# Reshaping a Minibinder Against a Bacterial Ferredoxin

The target is a bacterial ferredoxin, and the binder is an 89-residue minibinder.

Target sequence: MAYVITEPCRGCKFTDCVAVCPVESFREGEEMLYIDPETCIDCDACVSECPVEAIFPDHEVPKQWQHYVEINATMSQKTPVISEIRRSE

Starting binder sequence: SLAENFENMSIDELKEELDKMDEMLKENPDGEIHELRAEIGMALGKKYTKKAKNTDDPEERKEYKKKLRKLMRSIKKSLRIMVRRKRNQ

Folding the sequences together gives this model.
């Protein structure tokens, strides 16, 4: 089981969630972040830190966004780790 | 940095420091104490992550992941305060 970043993260990339991940499961794409399901430990810490409420456990992803489960798994293999919050500058 | 200071501490030392922050917060729910608590907790979480990654015993790995989940959930408020303060730096 893993957490999944979904549609609302697109274009926003607030990165608040990154700062609380103890296992560095977040990856940075050009338009959104991804969670590596192989690294994620299901601690739930990141969910409340997302300002656009884009993060769900994989079994709670809304049906219209279910395709993000595979997108996170695939894109996390192609994108660099992000472990520090980015300021809005 | 504070993070580098805590990274050099043992698990037992980090647990003791976390207890001190918990006691101080009962007396004074201060934002700086919350931020310290979050940083100590993140350092402890990274230690648990390292223990889970370095063991070949599936039960030991499971136990450290459980400790990590419990820790992250217990410090959730302090993590939120830490994220807000990092945004302003």
């Amino acid at each position: 089981m893993a957490y999944v970043i979904t549609e609302p993260c697109r274009g926003c990339k607030f990165t608040d969630c990154v700062a609380v991940c103890p296992v560095e499961s977040f990856r940075e794409g050009e338009e959104m972040l991804y969670i590596d399901p192989e690294t994620c430990i299901d601690c739930d810490a990141c969910v409340s830190e997302c300002p656009v409420e884009a993060i769900f456990p994989d079994h709670e992803v809304p049906k219209q966004w279910q395709h993000y489960v595979e997108i996170n798994a695939t894109m996390s293999q192609k994108t660099p780790v992000i472990s520090e919050i980015r300021r809005s500058e | 940095s504070l993070a580098e200071n805590f990274e050099n501490m043992s698990i037992d030392e980090l647990k003791e420091e976390l207890d001190k922050m918990d006691e101080m917060l009962k007396e004074n729910p201060d934002g700086e104490i919350h931020e310290l608590r979050a940083e100590i907790g993140m350092a402890l979480g990274k230690k648990y992550t390292k223990k889970a990654k370095n063991t070949d015993d599936p039960e030991e790995r499971k136990e450290y992941k459980k400790k990590l989940r419990k820790l992250m959930r217990s410090i959730k408020k302090s993590l939120r305060i830490m994220v807000r303060r990092k945004r302003n730096q």

All structures here are models, and every binding effect was judged in silico by a model's interface score, not measured in a laboratory.

## Round 1: R69Q/L79E

Both edits fell on helix 4 of the binder. R69 used its side chain to hydrogen-bond the backbone of the target's I41 and lay against D42 and C43. L79 sat on the target's V20. The pair scored far below the starting design, which remained the incumbent. The variant could not be placed reliably, so its new contacts cannot be read. A likely problem is that glutamate puts a negative charge where leucine had met a hydrophobic valine.

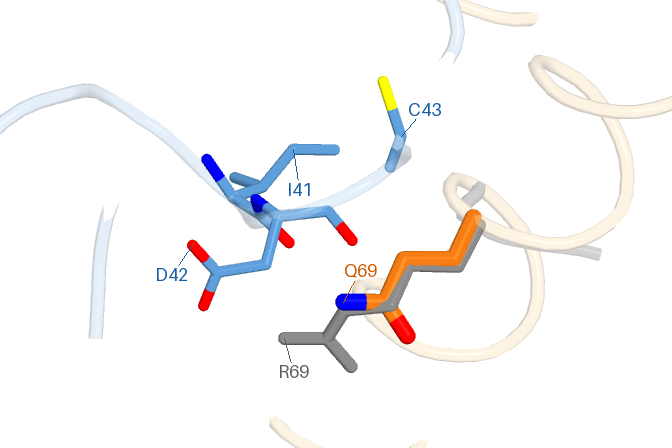
R69Q beside target residues I41, D42 and C43, with the old side chain in gray, the new one in orange and the target in blue, the variant being laid onto the earlier design's pose. Only one of the repeated predictions is pictured each time, with dashes for its possible hydrogen bonds; the text goes by what most predictions agree on, which may be fewer bonds.

## Round 2: R73I/K86S

R73, on helix 4, hydrogen-bonded the backbone of the target's D42 through its side chain and rested on C43. K86, further along the helix, came only marginally near I85 and R87. The predicted effect of the two edits was negative, and the incumbent stayed. No dependable placement was obtained. Isoleucine's side chain cannot hydrogen-bond, so the link to D42 was probably lost.

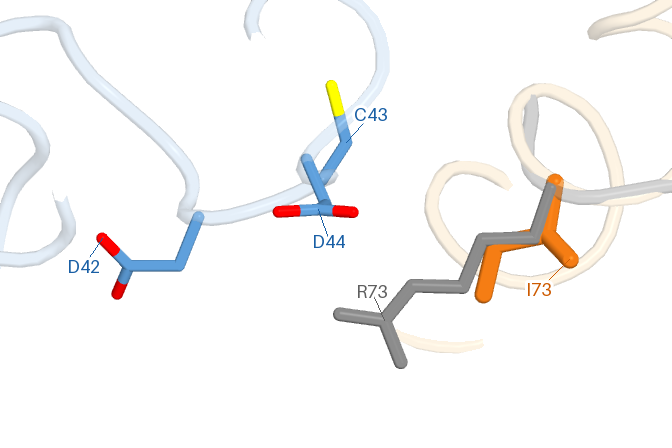
R73I beside target residues D42, C43 and D44, with the variant laid onto the earlier design's pose.

## Round 3: L68F/Q89R

L68 filled a hydrophobic spot against the target's P22 and I41. Q89, in the binder's C-terminal loop, made only slight contact with the target's R87. This variant ranked lower than the incumbent and was dropped. Its pose was too uncertain to describe. Phenylalanine is also hydrophobic but larger than leucine, so a poor fit is one possible reason, though Q89R may have contributed.

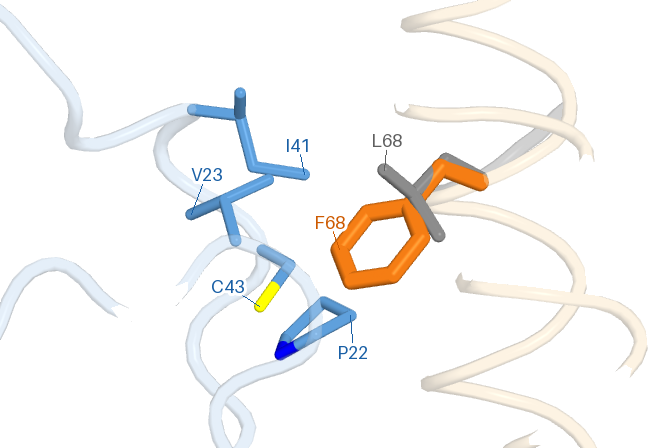
L68F beside target residues P22, V23, I41 and C43, with the variant laid onto the earlier design's pose.

## Round 4: R80H/R87L

Both arginines on helix 4 faced acidic residues: the binder's R80 formed a salt bridge with the target's E49, and the binder's R87 formed one with D16. With both replaced, the design outperformed the incumbent in silico and took its place. H80 still hydrogen-bonded and touched E49, while L87 now lay against the target's own R87. Removing a positive charge near that arginine may have helped, but the two edits were not separated.

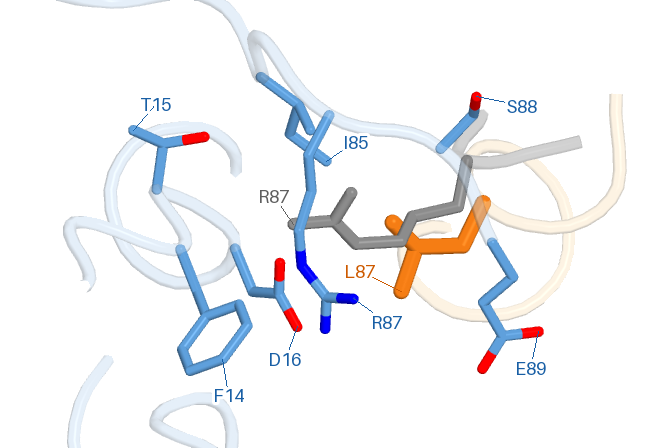
R87L beside target residues F14, T15, D16, I85, R87, S88 and E89.

## Round 5: G45A/R69Y

G45, on helix 3, was only just within reach of the target's P22. R69 still hydrogen-bonded the backbone of I41 and touched C43. The pair was inferior by the score, and the incumbent held. A45 changed little at P22. Y69 kept C43 but lost the hydrogen bond, and the binder's R73 also came away from C43. Those losses may have mattered, but the pairing prevents blaming tyrosine alone.

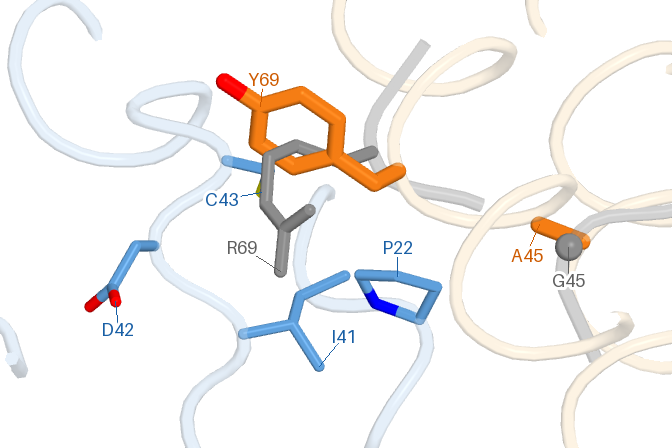
G45A and R69Y beside target residues P22, I41, D42 and C43.

## Round 6: L68Y/K76R

L68 was still set against the target's P22 and I41. K76, also on helix 4, formed a salt bridge with D44, hydrogen-bonded its backbone and touched A45. The predicted effect was strongly negative, so neither edit was kept. The model gave no trustworthy pose. K76R preserves the positive charge, so the likelier burden is tyrosine, which brings bulk and a polar hydroxyl to a hydrophobic site.

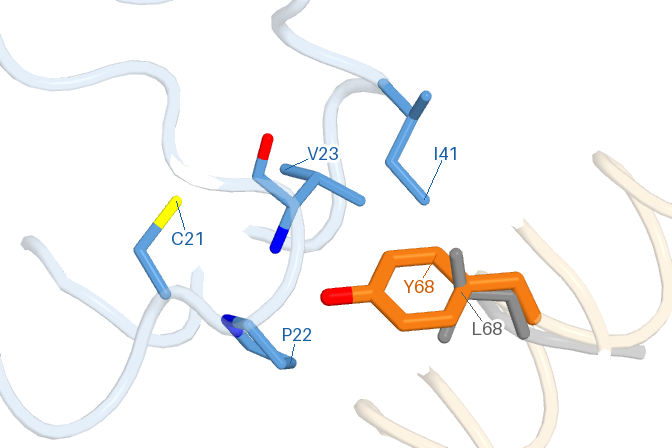
L68Y beside target residues C21, P22, V23 and I41.

## Round 7: M72F/L87V

M72 covered the target's P22 and C43 from helix 4, and the binder's L87 touched the target's R87. The double variant underperformed the incumbent in silico and was set aside. F72 kept both of its neighbors and added A45. V87 turned to the target's E89, touching it and pairing with it backbone to backbone. These contacts look no poorer than the old ones, so they do not explain the drop.

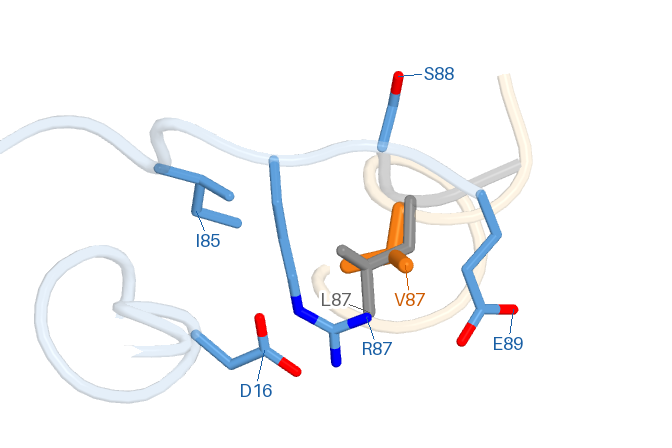
L87V beside target residues D16, I85, R87, S88 and E89.

## Round 8: T49A/K76R

T49, on helix 3, hydrogen-bonded the backbone of the target's P22 through its side chain and touched V23. K76 held D44 as before. The variant scored above the incumbent and replaced it. Yet A49 and R76 each made only marginal contact. Elsewhere, R69, M72 and R73 gave up contacts with I41, P22 and D42, while K46 gained P22 and K53 gained hydrogen bonds to the backbone of E38 and T39. Those new helix 3 contacts may underlie the gain.

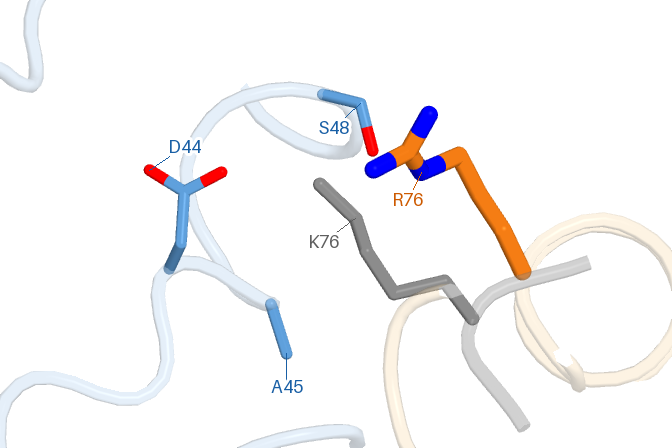
K76R beside target residues D44, A45 and S48.

## Round 9: A52N/L68K

A52, on helix 3, lay at the margin of the target's I41. L68 now touched P22, I41 and C43. The edits ranked far lower than the incumbent, which was retained. No reliable pose emerged. Lysine probably suits this spot badly, because it places a charge among largely hydrophobic neighbors.

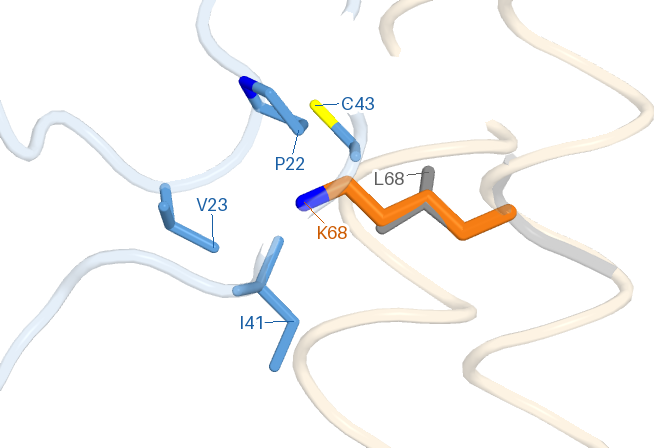
L68K beside target residues P22, V23, I41 and C43, with the variant laid onto the earlier design's pose.

## Round 10: L79F/L87Q

L79 still covered the target's V20, and the binder's L87 touched I85 and the target's R87. Together the edits were far inferior by the score, leaving the incumbent in place. Again the variant's placement was unreliable. Glutamine is polar and would be expected to suit I85 less well than leucine, though the larger ring at 79 could equally be at fault.

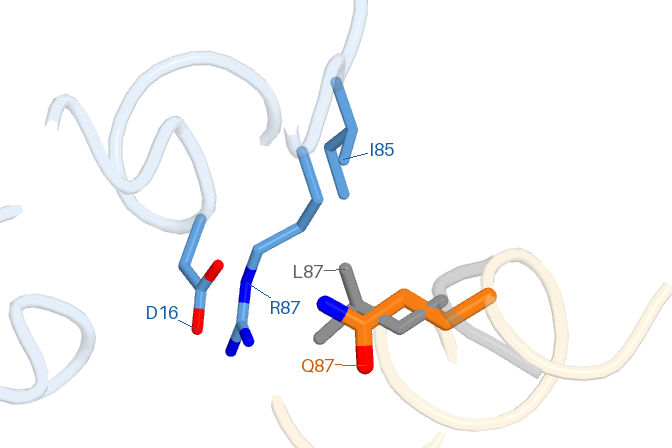
L87Q beside target residues D16, I85 and R87, with the variant laid onto the earlier design's pose.

## Round 11: M82N/K86E

M82 rested on the target's A19, and K86 on I85, both from helix 4. The predicted effect was negative, and the incumbent was unchanged. E86 stayed against I85, but N82 had no lasting contact with the target. Asparagine is shorter and more polar than methionine, which may account for the lost contact with A19.

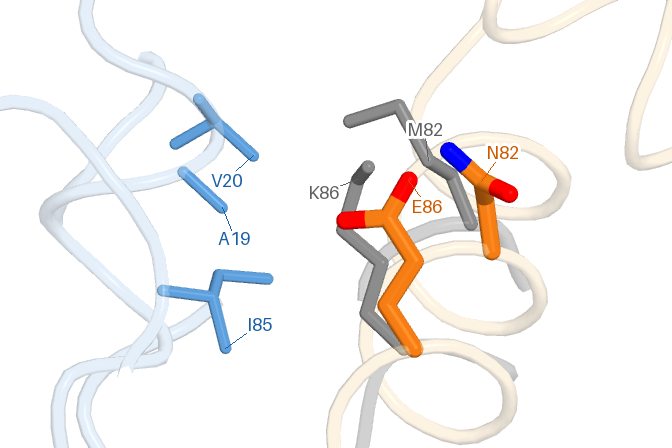
M82N and K86E beside target residues A19, V20 and I85.

## Round 12: A49F/K86F

A49 made slight contact with the target's V23 and I41, and K86 lay on I85. The two phenylalanines scored below the incumbent and were rejected. F49 did settle on V23, and F86 kept I85. M42 and M72 gained P22, and R69 regained the backbone of I41, but K53 lost E38, T39 and I41. The bulk of F49 may have disturbed helix 3's other contacts.

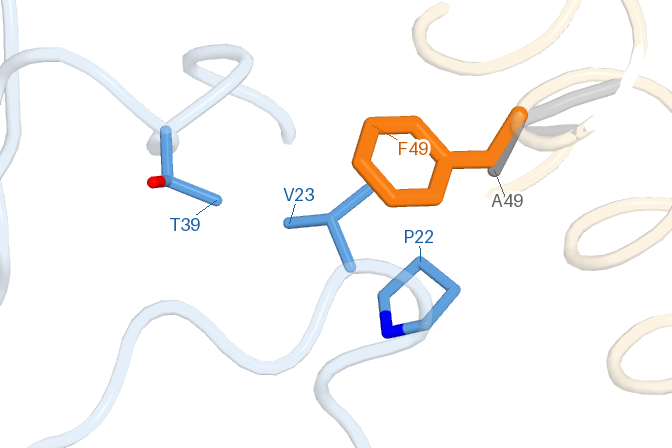
A49F beside target residues P22, V23 and T39, with the old binder laid onto the new pose.

## Round 13: K65F/R76W

K65, on helix 4, touched the target's I41 and formed a salt bridge with D42. R76 stayed loosely near D44, S48 and E49. The variant ranked below the incumbent and went no further. F65 kept I41, and W76 held nothing consistently. R69 gained contacts with I41 and D42, while K53 again lost E38, T39 and I41. Phenylalanine cannot replace lysine's charge opposite D42, a plausible cost.

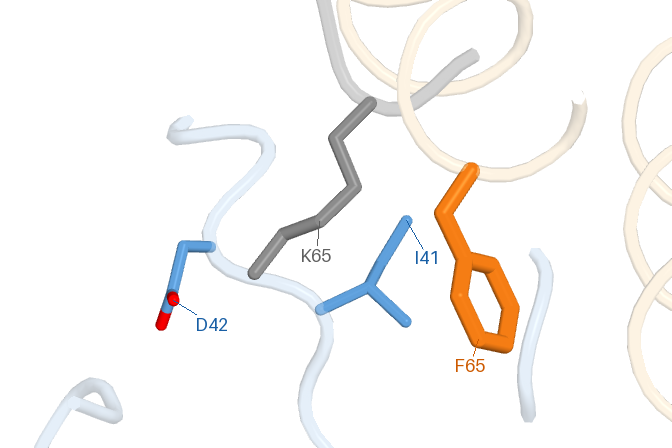
K65F beside target residues I41 and D42.

## Round 14: A49T/R84Y

A49 still made only slight contact with V23 and I41. The binder's R84, on helix 4, sat near the target's R87, positive facing positive. Replacing both proved inferior by the score, and the incumbent survived. T49 touched V23 and Y84 found no stable partner. R69 regained I41 and M72 regained P22, but K46 lost P22 and K53 lost its backbone hydrogen bonds. Losing those helix 3 contacts may have outweighed the gains.

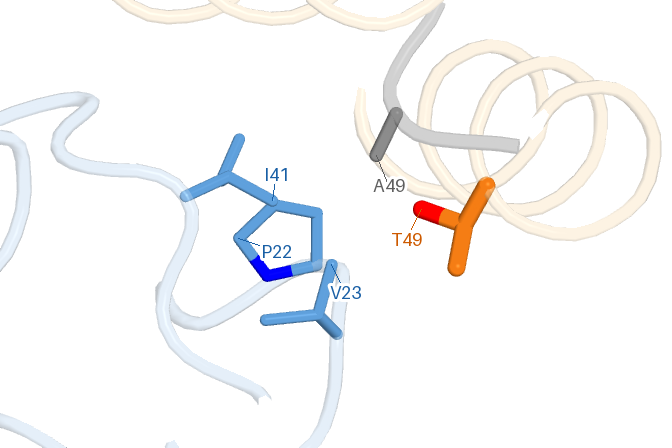
A49T beside target residues P22, V23 and I41.

## Round 15: E59K/R69Y

E59, on helix 4, had no stable contact with the target. R69 hydrogen-bonded the target's Y3 and the backbone of D42, and touched C43. The predicted effect was strongly positive, and this variant became the incumbent. K59 still touched nothing consistently, while Y69 lay on C43 and D44. K53 touched T39, R73 formed a salt bridge with D44, and R84 formed one with E89. The added charge pairing may have helped. R69Y had been on the losing side in round 5, but with a different partner and background.

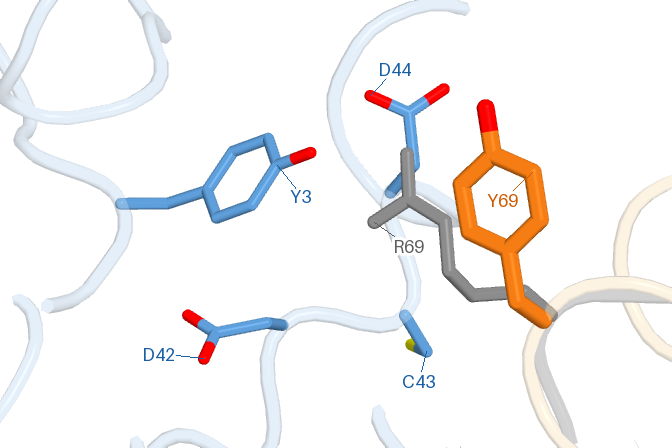
R69Y beside target residues Y3, D42, C43 and D44.

## Round 16: L44V/H80R

L44, on helix 3, had no stable contact with the target, and H80 hydrogen-bonded and touched E49. The pair scored far below the incumbent, which stood. V44 also touched nothing. R80 gained a salt bridge with E49 and a hydrogen bond to the backbone of S48, but R84 lost E89 and L87 lost D16. Those distant losses may have counted against it; the contacts at position 80 do not explain the fall.

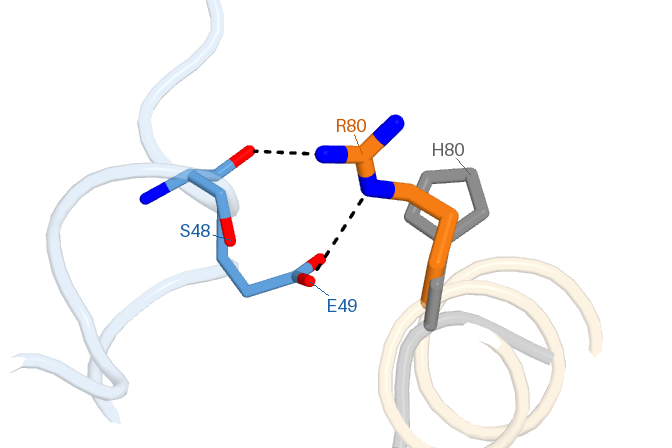
H80R beside target residues S48 and E49.

## Round 17: R73Q/M82L

R73 formed a salt bridge with the target's D44, and M82 lay at the edge of A19 and V20. This combination greatly underperformed the incumbent in silico and was discarded. Q73 kept a hydrogen bond to D44, but L82 had no lasting contact. R84 switched its salt bridge from E89 to D16, and L87 lost D16. Uncharged glutamine probably makes a weaker partner for an acidic residue than arginine.

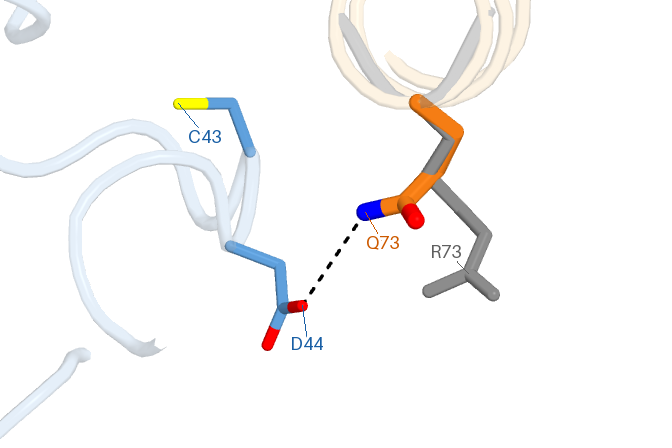
R73Q beside target residues C43 and D44.

## Round 18: K46L/L79K

K46, on helix 3, touched the target's P22, and L79 covered V20. With both changed, the design ranked far below the incumbent, which remained in place. No dependable pose was available. Lysine at 79 probably sets a charge against a hydrophobic valine, although the loss of K46 cannot be excluded.

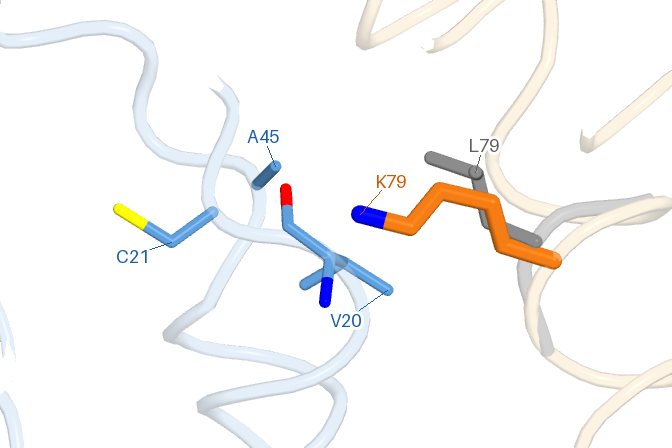
L79K beside target residues V20, C21 and A45, with the variant laid onto the earlier design's pose.

## The design that emerged

The best design is the round 15 variant, carrying T49A, E59K, R69Y, K76R, R80H and R87L. Its score is far above that of the starting binder.

Final binder sequence: SLAENFENMSIDELKEELDKMDEMLKENPDGEIHELRAEIGMALGKKYAKKAKNTDDPKERKEYKKKLYKLMRSIRKSLHIMVRRKLNQ

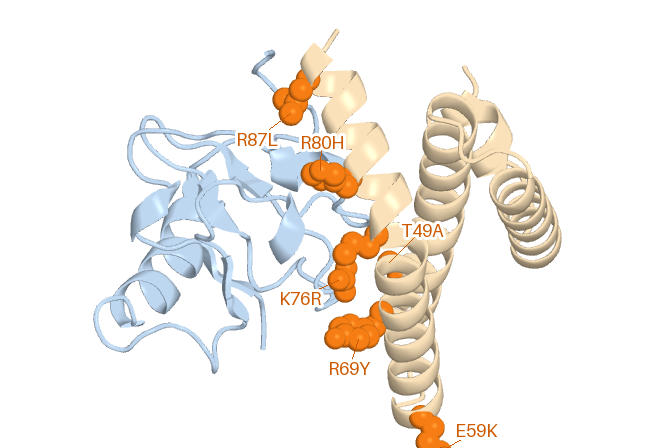
The whole final complex, with the target in pale blue, the binder in pale orange and the side chains that differ from the start as orange spheres.

## What this target wants from a binder

The predictions favor a helix 4 that alternates hydrophobic contact with positive charge. Leucine is favored at 68, against P22, I41 and C43, and at 79, against V20. Larger rings and charged side chains failed at both, though always alongside another edit.

Positive charge suits the acidic stretch of the target: K65 faces D42 and R73 faces D44. Every replacement tried at these two positions scored lower, again in pairs. Charge is not always the answer, however. At 80, histidine beside E49 was preferred to arginine in both directions of exchange, and at 87, near the target's R87, leucine was favored over arginine, valine and glutamine.

On helix 3, small alanine at 49 is favored over threonine and phenylalanine, perhaps because it leaves K46 and K53 free to reach P22 and the E38–T39 backbone. Tyrosine at 69 is supported only in the later background, and the share owed to E59K is unknown.

The changes to avoid are charge or extra bulk at 68 and 79, loss of positive charge at 65 and 73, and bulk at 49. More contacts at an edited position did not guarantee a better score, so the whole interface needs checking after each change.